Biochemist: Which surface of the target does this antibody Fv cover? The target is bacterial mannose-1-phosphate guanylyltransferase 1.

Target: MGEREVEIRVEKPWGHERIWANTDRYVGKLLVIETGKRLSLQYHRIKDETILVLRGVLRLELEDDSGALVAHELGPGEHRRIPTGRRHRFSAIERAELVEVSTPELDDVVRIEDDFGREGTSNP

Starting Fv: VH: QITLKESGPTLVKPTQTLTLTCTFSGFSLSTSGMYVSWIRQPPGKALEWLALILGDIGKGNNPSLKSRLTVTKDTSKNQVVLTMTNMDPVDTATYYCARDEGRISLAYWGQGTLVTVSS VL: DIQMTQSPSSLSTSVGDRVTITCRASQGIGRNLAWYQQKPGKAPKLLIYEASNLASGVASRFSGSGSGTDFTFTISSLQPEDVATYFCQQNLGRTATFGQGTKLEIK

Co-folded model of the target and the binder:
């Protein structure tokens, strides 16, 4: 474990992911979200992640300490941690490219609401 | 239809390693959002969460016990195994496994198994 | 780590009375709070998840409320079968924590 990983592309109904680091301690990936698309409303039981916007405009809905889902608009260079257990959703106001770094639990996704019929699954 | 059952020794001696197996049916760890947690309860005392597992990588442990705990899985047998080293009489408790559904919490529990640690 | 403080530790009251149990988290946990009932010799039974959602098959006299750090569990009219120990649990992050429990008895 911990060897250099080959980049893996994962197609998504909202765009795609490119996993460029995948070790037993951390994962790095690029998300490309097409204009007007949104990811599921979801949370992670274990996974802790931080995103950094490279291009475009991202709308981030993120659960705060009181349990309210609060919207943030992120442009290039802006970043935000998505702590374990917090509900969140990414939407592209403009085609968005973001880097995600996280702990290694790639399958740890629980979808609450999904535009693509994947509720309650981790299916791509 | 969803069931979990704990199995393993009911009596161990101090310093020995405890190995407990949770056998479950009606769900798979390979599907998203499905975790197994281990919880224990000393007689007459509060519940204490021990660990959870999603897969070989997706694990969480109670920090006060993390050096003593190992959780592994055998997906082909629908089993999760808890190993706890250096048992002490204070570790005497009923040990439970449960399906951990995240925000929906622990809706499905095994019946529990009492493990007594004494010489 | 997130510590859960549950109050009271025990309670003795009458059939038909309203019962209130509180739980405080050491930091904000949103609505990631569950309530369990446990009778002697049995596994805990989930009553409430996400602070206020009634679990499947649970009687409507049970309810929960709160968010952030302060949470309340209520039995609107105590029944004889409700004699049990009640636990809160936070399940926000990688580590879960239970309250110490409230033992409920009938006078």
């Amino acid at each position: 474990m911990g060897e250099r990983e080959v980049e893996i592309r994962v197609e998504k109904p909202w765009g795609h992911e490119r996993i460029w680091a995948n070790t037993d301690r951390y994962v790095g990936k690029l998300l490309v979200i097409e204009t007007g698309k949104r990811l599921s409303l979801q949370y992670h039981r274990i996974k802790d992640e931080t995103i950094l916007v490279l291009r475009g405009v991202l709308r981030l809905e993120l659960e705060d300490d009181s349990g309210a889902l609060v919207a943030h608009e992120l442009g290039p260079g802006e970043h935000r941690r998505i702590p374990t257990g917090r509900r969140h959703r990414f939407s592209a106001i403009e085609r968005a490219e973001l880097v995600e770094v996280s702990t290694p639990e790639l399958d740890d996704v629980v979808r609450i609401e999904d535009d693509f019929g994947r509720e309650g699954t981790s299916n791509p | 239809q969803i069931t979990l059952k704990e199995s393993g020794p009911t009596l161990v001696k101090p310093t020995q390693t405890l190995t407990l197996t949770c056998t479950f049916s009606g769900f798979s760890l390979s599907t998203s959002g499905m975790y197994v947690s281990w919880i224990r309860q000393p007689p007459g005392k509060a519940l204490e969460w021990l660990a959870l597992i999603l897969g070989d990588i997706g694990k969480g442990n109670n920090p006060s016990l993390k050096s003593r705990l190992t959780v592994t899985k055998d997906t082909s047998k629908n089993q999760v195994v808890l190993t706890m080293t250096n048992m002490d009489p204070v570790d005497t408790a009923t040990y439970y496994c449960a399906r951990d559904e995240g925000r929906i919490s622990l809706a499905y529990w095994g019946q529990g198994t009492l493990v007594t640690v004494s010489s | 780590d997130i510590q859960m403080t549950q109050s009271p530790s025990s309670l003795s009251t009458s059939v038909g009375d309203r019962v209130t149990i509180t739980c405080r988290a050491s930091q904000g946990i949103g609505r990631n709070l569950a309530w369990y009932q446990q009778k002697p010799g049995k596994a805990p039974k989930l009553l409430i998840y996400e602070a206020s959602n009634l679990a499947s098959g649970v009687a409507s006299r049970f309810s929960g409320s709160g968010s952030g750090t302060d949470f309340t569990f209520t039995i609107s009219s105590l029944q004889p079968e409700d004699v049990a120990t009640y636990f809160c649990q936070q399940n926000l992050g990688r580590t879960a924590t239970f309250g110490q429990g409230t033992k409920l008895e009938i006078k």

Structural biologist: Mostly loops, with some adjoining strand residues. The heavy chain lies over Y43, R45, I46 and D108 and reaches E63 and S122, while the light chain meets I46, D65, S66 and G85. Binder residues carry H: or L:, target residues have no prefix, and numbering is sequential along each chain. Every structure and binding outcome here comes from prediction, not measurement.

Biochemist: If H:R103G is made, does binding suffer?

Structural biologist: Yes, it is predicted to. In the parent, meaning the best design so far, this CDR-H3 arginine forms a salt bridge with E63, hydrogen-bonds to Y43 and G85, and rests against Y43 and R87. The mutant cannot be placed reliably, probably because glycine offers no side chain to anchor it there.

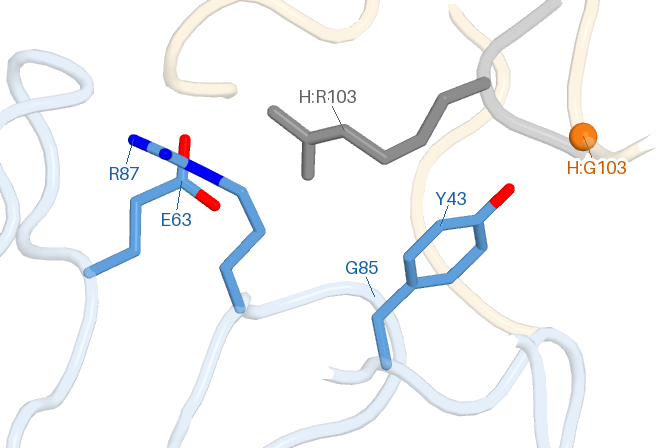
H:R103G laid onto the parent's pose near Y43, E63, G85 and R87, with the old side chain gray, the new residue orange and the target blue. Each close-up shows one of several predicted models, with close polar atoms joined by dashes; the text follows the consensus of the predictions, so the two can differ.

Biochemist: What does H:R103E/L:L92H do to the interaction?

Structural biologist: It loosens the predicted interaction greatly, and no dependable pose emerges. Glutamate would bring a negative charge toward E63, a plausible penalty, but the leucine lying against G85 also changes, so the blame cannot be divided.

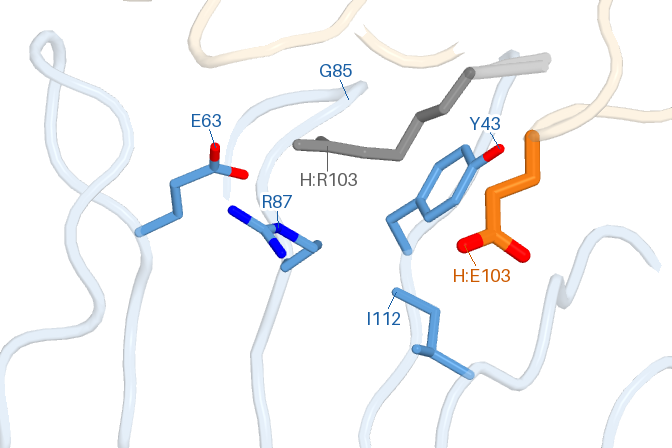
H:R103E with target residues Y43, E63, G85 and R87.

Biochemist: What's the binding outcome of H:S32Q/L:L92H?

Structural biologist: A predicted reduction. H:S32 sits against T121 and S122, and L:L92 against G85. A longer glutamine or a more polar histidine may fit poorly, but the pose is too uncertain to tell.

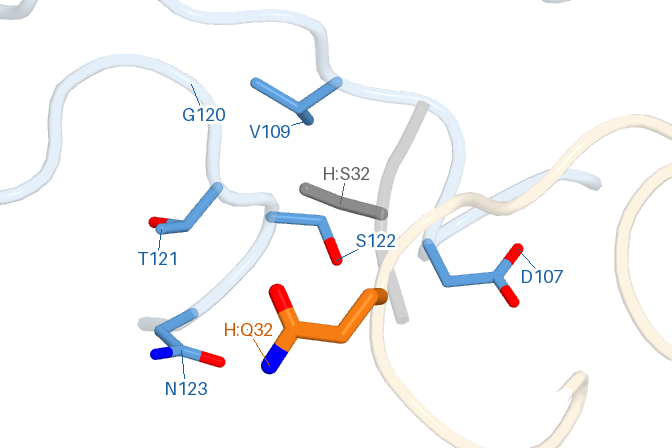
H:S32Q with the target's G120, T121, S122 and N123.

Biochemist: Up, down or flat: how does H:G60A affect binding?

Structural biologist: Up, in the prediction, and this becomes the parent. The CDR-H2 glycine has no lasting contact, whereas alanine grazes I46, and H:L52 now meets R45. So small a contact hardly explains the gain alone; alanine may also steady the backbone.

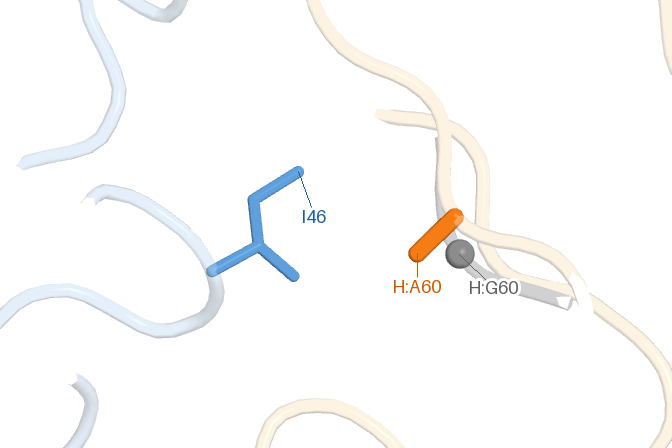
H:G60A beside the target's I46.

Biochemist: Would binding suffer with H:G102Y/L:G30N?

Structural biologist: Yes, modelled binding weakens. The tyrosine settles against Y43 and hydrogen-bonds to the G85 backbone, but H:R103 loses its contacts with Y43 and R87, as though displaced. The asparagine gives up the backbone hydrogen bond between L:G30 and D65. New backbone bonds from CDR-H2 to D107 apparently don't compensate.

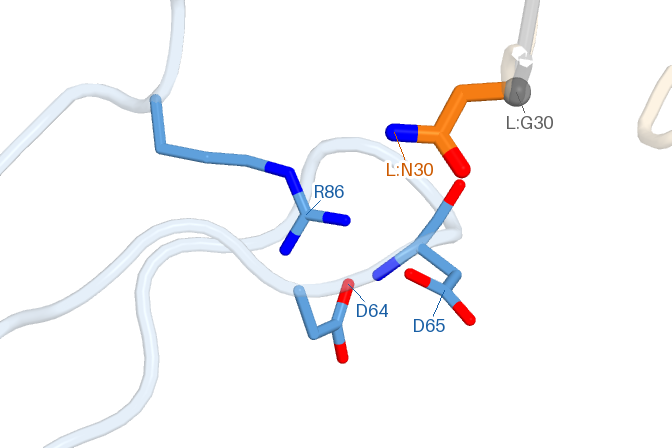
L:G30N near D64, D65 and R86, with the parent laid onto the mutant's pose.

Biochemist: Tell me what H:Y35G/H:L54W/L:L92Y does to the interaction.

Structural biologist: It tightens the computed interaction, and all three mutations carry forward. H:Y35's contact with R45 goes, but where H:L54 meets only D108, tryptophan spans R45, I46, D108 and V110 and hydrogen-bonds to D108. Removing the tyrosine may make room for the indole. L:Y92 trades contact with G85 for hydrogen bonds to D65 and R86, while L:R94 loses a salt bridge to E105. No single mutation can claim the gain.

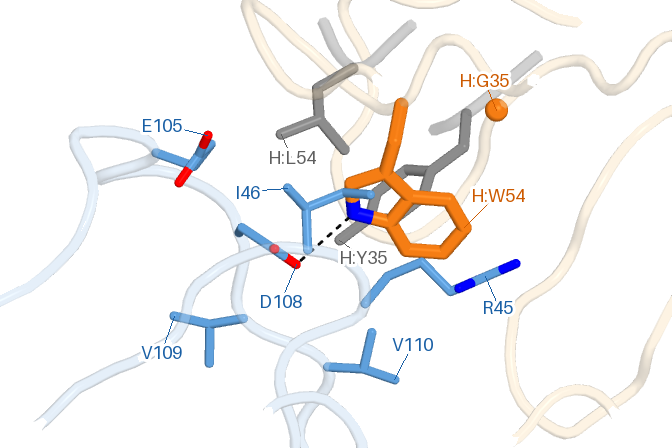
H:L54W and H:Y35G with the target's R45, I46, D108 and V110.

Biochemist: What's the outcome of L:Y92L/L:A96W?

Structural biologist: A predicted improvement, making this the parent. The restored leucine gives up tyrosine's hydrogen bonds and lies against G85 and R86. L:W96 reaches R45, where alanine has no steady contact. H:D100 also closes against R45 and H:L52 against I46, though H:I57 leaves P104. Snugger packing may help, but either mutation could be responsible.

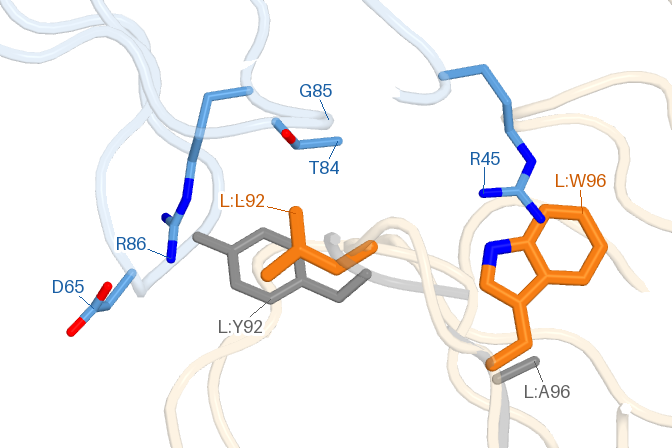
L:Y92L and L:A96W with the target's R45, D65, G85 and R86.

Biochemist: Is binding up, down or flat with H:D100E/L:G93E?

Structural biologist: Far down, by prediction. H:E100 keeps the salt bridge to R45, but L:E93 touches T84 in place of glycine's backbone hydrogen bond to R45. H:L52 comes off R45 and I46, and H:W54 loses its bond to D108. I infer that fit around R45 matters more than extra negative charge.

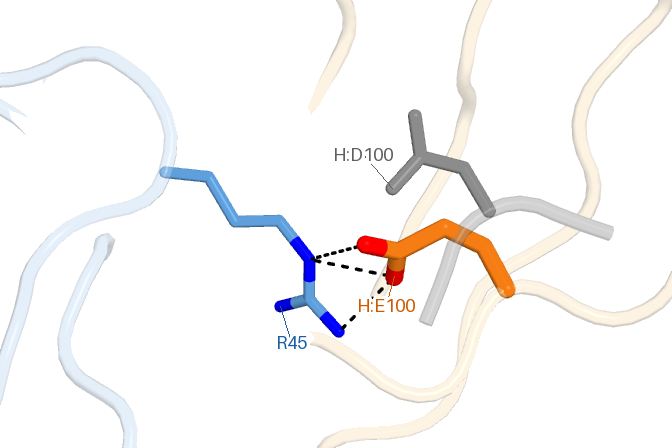
H:D100E beside the target's R45.

Biochemist: Does binding suffer with H:S32L/L:G28R/L:L92E?

Structural biologist: Yes, it is expected to. H:L32 still touches S122 but lacks serine's hydrogen bond to that backbone and its contact with T121. L:R28 leans on D65, giving up glycine's backbone bond to R86. L:E92 gains a salt bridge to R86 but leaves G85. The new charge pair seems insufficient to cover the losses.

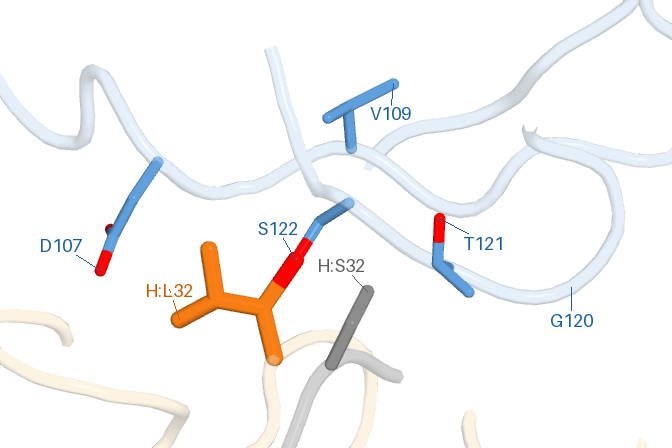
H:S32L with the target's G120, T121 and S122.

Biochemist: What does H:G58Q do to the interaction?

Structural biologist: Nothing notable; the predicted interaction holds. Glycine only brushes I46 and E105, while glutamine rests on E105 and H:A60 settles against I46. These added contacts bring no clear benefit, so the parent keeps its glycine.

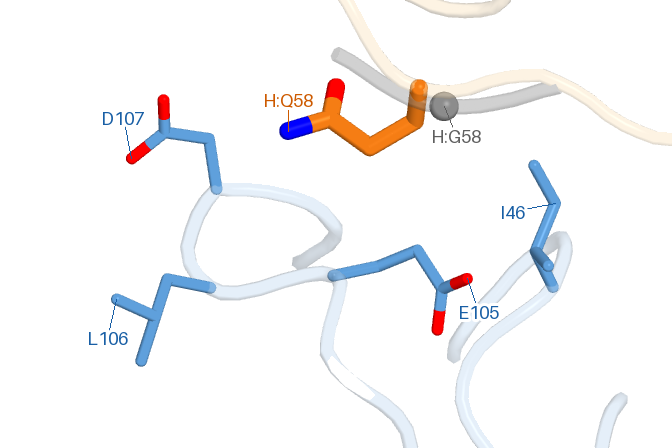
H:G58Q with the target's I46, E105, L106 and D107.

Biochemist: What's the binding outcome of H:S32F/L:G30N/L:R31D?

Structural biologist: A large predicted reduction. Phenylalanine cannot make serine's hydrogen bond to S122. L:N30 exchanges the backbone bond with D65 for a bond to E63, and L:D31 puts a negative charge beside E63, which the arginine only skims. Hydrogen bonds from H:R103 to G85 and L:S67 to S66 also disappear. Repulsion and lost backbone bonding probably both contribute.

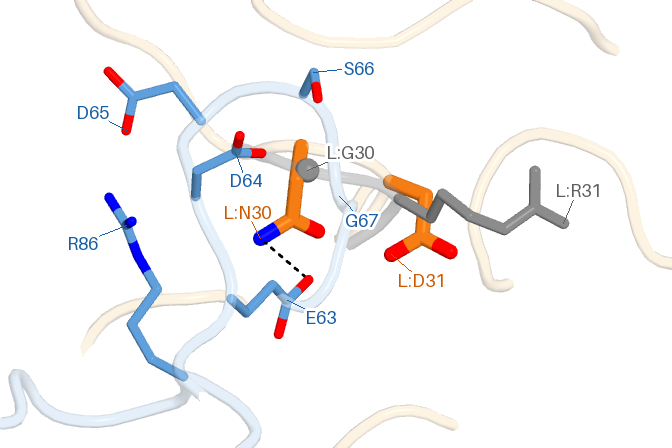
L:G30N and L:R31D with the target's E63, D65, S66 and G67.

Biochemist: Up, down or flat for H:A60W/L:R94M/L:W96Q?

Structural biologist: Sharply down, as computed. H:W60 finds no stable contact despite its size. L:M94 keeps I46 and adds T84 but loses the backbone bond to R45, which L:Q96 scarcely reaches. H:W54 also slips off D108 and V110, suggesting a disturbance beyond the mutated positions.

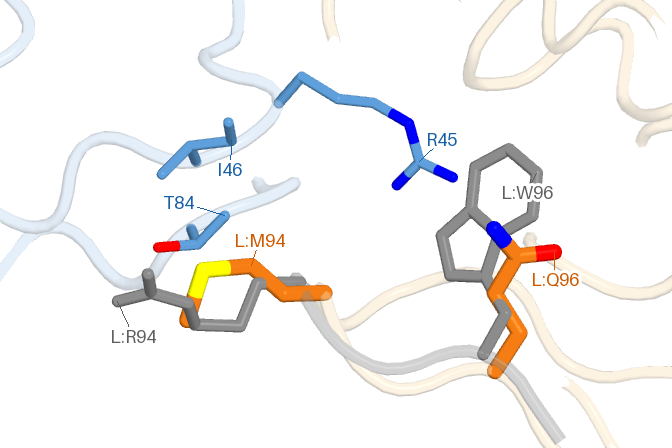
L:R94M and L:W96Q with the target's R45, I46 and T84.

Biochemist: If H:L52I is made, does binding suffer?

Structural biologist: Yes, severely, in the prediction. Leucine presses against R45 and I46, whereas isoleucine only grazes R45. H:W54 loses V110 and its bond to D108, and L:G93 loses its bond to R45, although H:G33 and H:D100 gain backbone bonds to that arginine. Isoleucine branches closer to the backbone, which probably unsettles this closely fitted cluster despite its equal size.

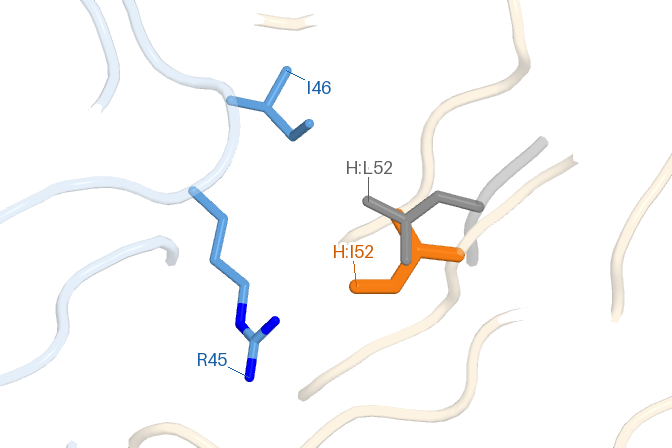
H:L52I beside the target's R45 and I46.

Biochemist: Tell me what H:S37F/H:I57M/L:R31K does.

Structural biologist: It loosens the modelled interaction greatly, leaving no trustworthy pose. In the parent, H:S37 just reaches R45, H:I57 rests on E105, and L:R31 skims E63 and G67. Phenylalanine might crowd the space around R45, but that is conjecture.

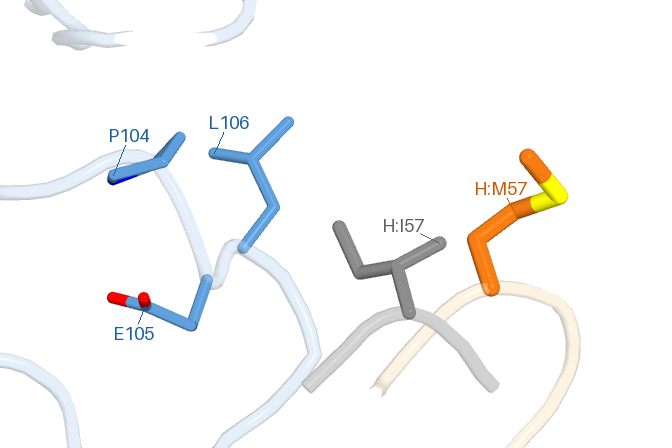
H:I57M with the target's P104, E105 and L106.

Biochemist: What's the outcome of H:G58K/H:G102E/L:R94Y?

Structural biologist: A large predicted reduction, again without a reliable placement. The glycines sit lightly against the target, H:G58 by I46 and E105 and H:G102 by Y43 and R45, while L:R94 holds R45 and I46. A side chain at H:102 could disturb H:R103, as suspected with tyrosine, but nothing isolates that effect.

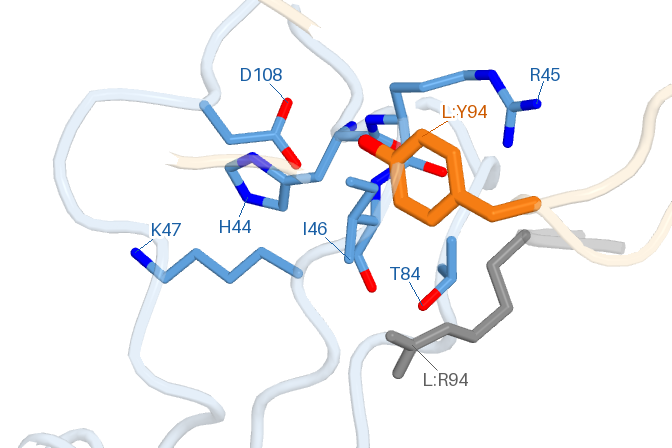
L:R94Y laid onto the parent's pose near R45, I46, T84 and D108.

Biochemist: Up, down or flat with L:W96Q alone?

Structural biologist: Flat, by prediction, so the parent stands. Glutamine makes only glancing contact with R45, and H:L52 and H:D100 lose some packing. Meanwhile H:I57 regains P104, and L:R94 hydrogen-bonds to I46 instead of R45. The tryptophan therefore looks dispensable, and the drop with H:A60W/L:R94M/L:W96Q probably involves at least one of the other mutations.

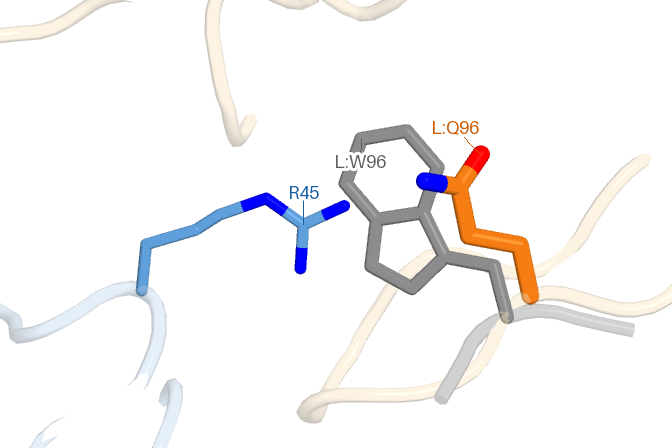
L:W96Q beside the target's R45.

Biochemist: Which design comes out best overall?

Structural biologist: The current parent, which differs from the start by H:Y35G/H:L54W/H:G60A/L:A96W. Its predicted binding is far better, and its interface is modelled with confidence.

Its sequence: VH: QITLKESGPTLVKPTQTLTLTCTFSGFSLSTSGMGVSWIRQPPGKALEWLALIWGDIGKANNPSLKSRLTVTKDTSKNQVVLTMTNMDPVDTATYYCARDEGRISLAYWGQGTLVTVSS VL: DIQMTQSPSSLSTSVGDRVTITCRASQGIGRNLAWYQQKPGKAPKLLIYEASNLASGVASRFSGSGSGTDFTFTISSLQPEDVATYFCQQNLGRTWTFGQGTKLEIK

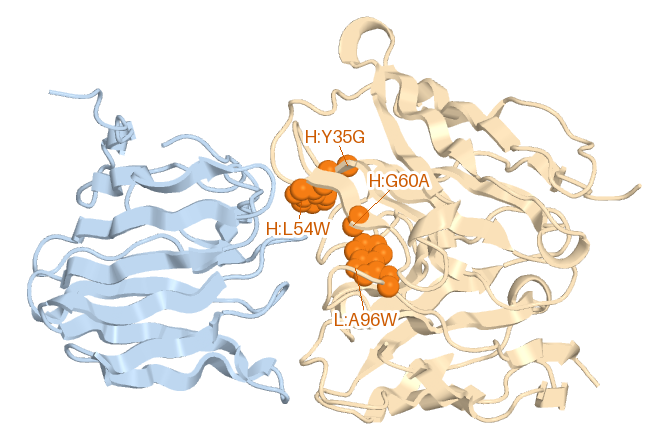
The whole final complex, with the target pale blue, the binder pale orange and side chains that differ from the start as orange spheres.

Biochemist: So what does this target want from a binder?

Structural biologist: The predictions favor a close fit around R45 and I46. That means leucine at H:52, aspartate at H:100 to pair with R45, and backbone hydrogen bonds from L:G93 and L:R94. Tryptophan at H:54, in company with glycine at H:35, extends the patch to D108 and V110, and alanine suits H:60. Glutamine is tolerated at L:96 or H:58.

Beyond that center, they favor arginine at H:103 against Y43 and E63, and leucine at L:92 over G85 and R86. Small residues seem to suit the loop contacts, with serine at H:32 and glycine at H:102, L:28 and L:30, though that evidence comes from combined mutations.

They argue against replacing H:R103, putting acidic side chains near E63, or moving the branch point at H:52. Added bulk or a new salt bridge is not expected to strengthen binding if it costs the packing and backbone hydrogen bonds already in place.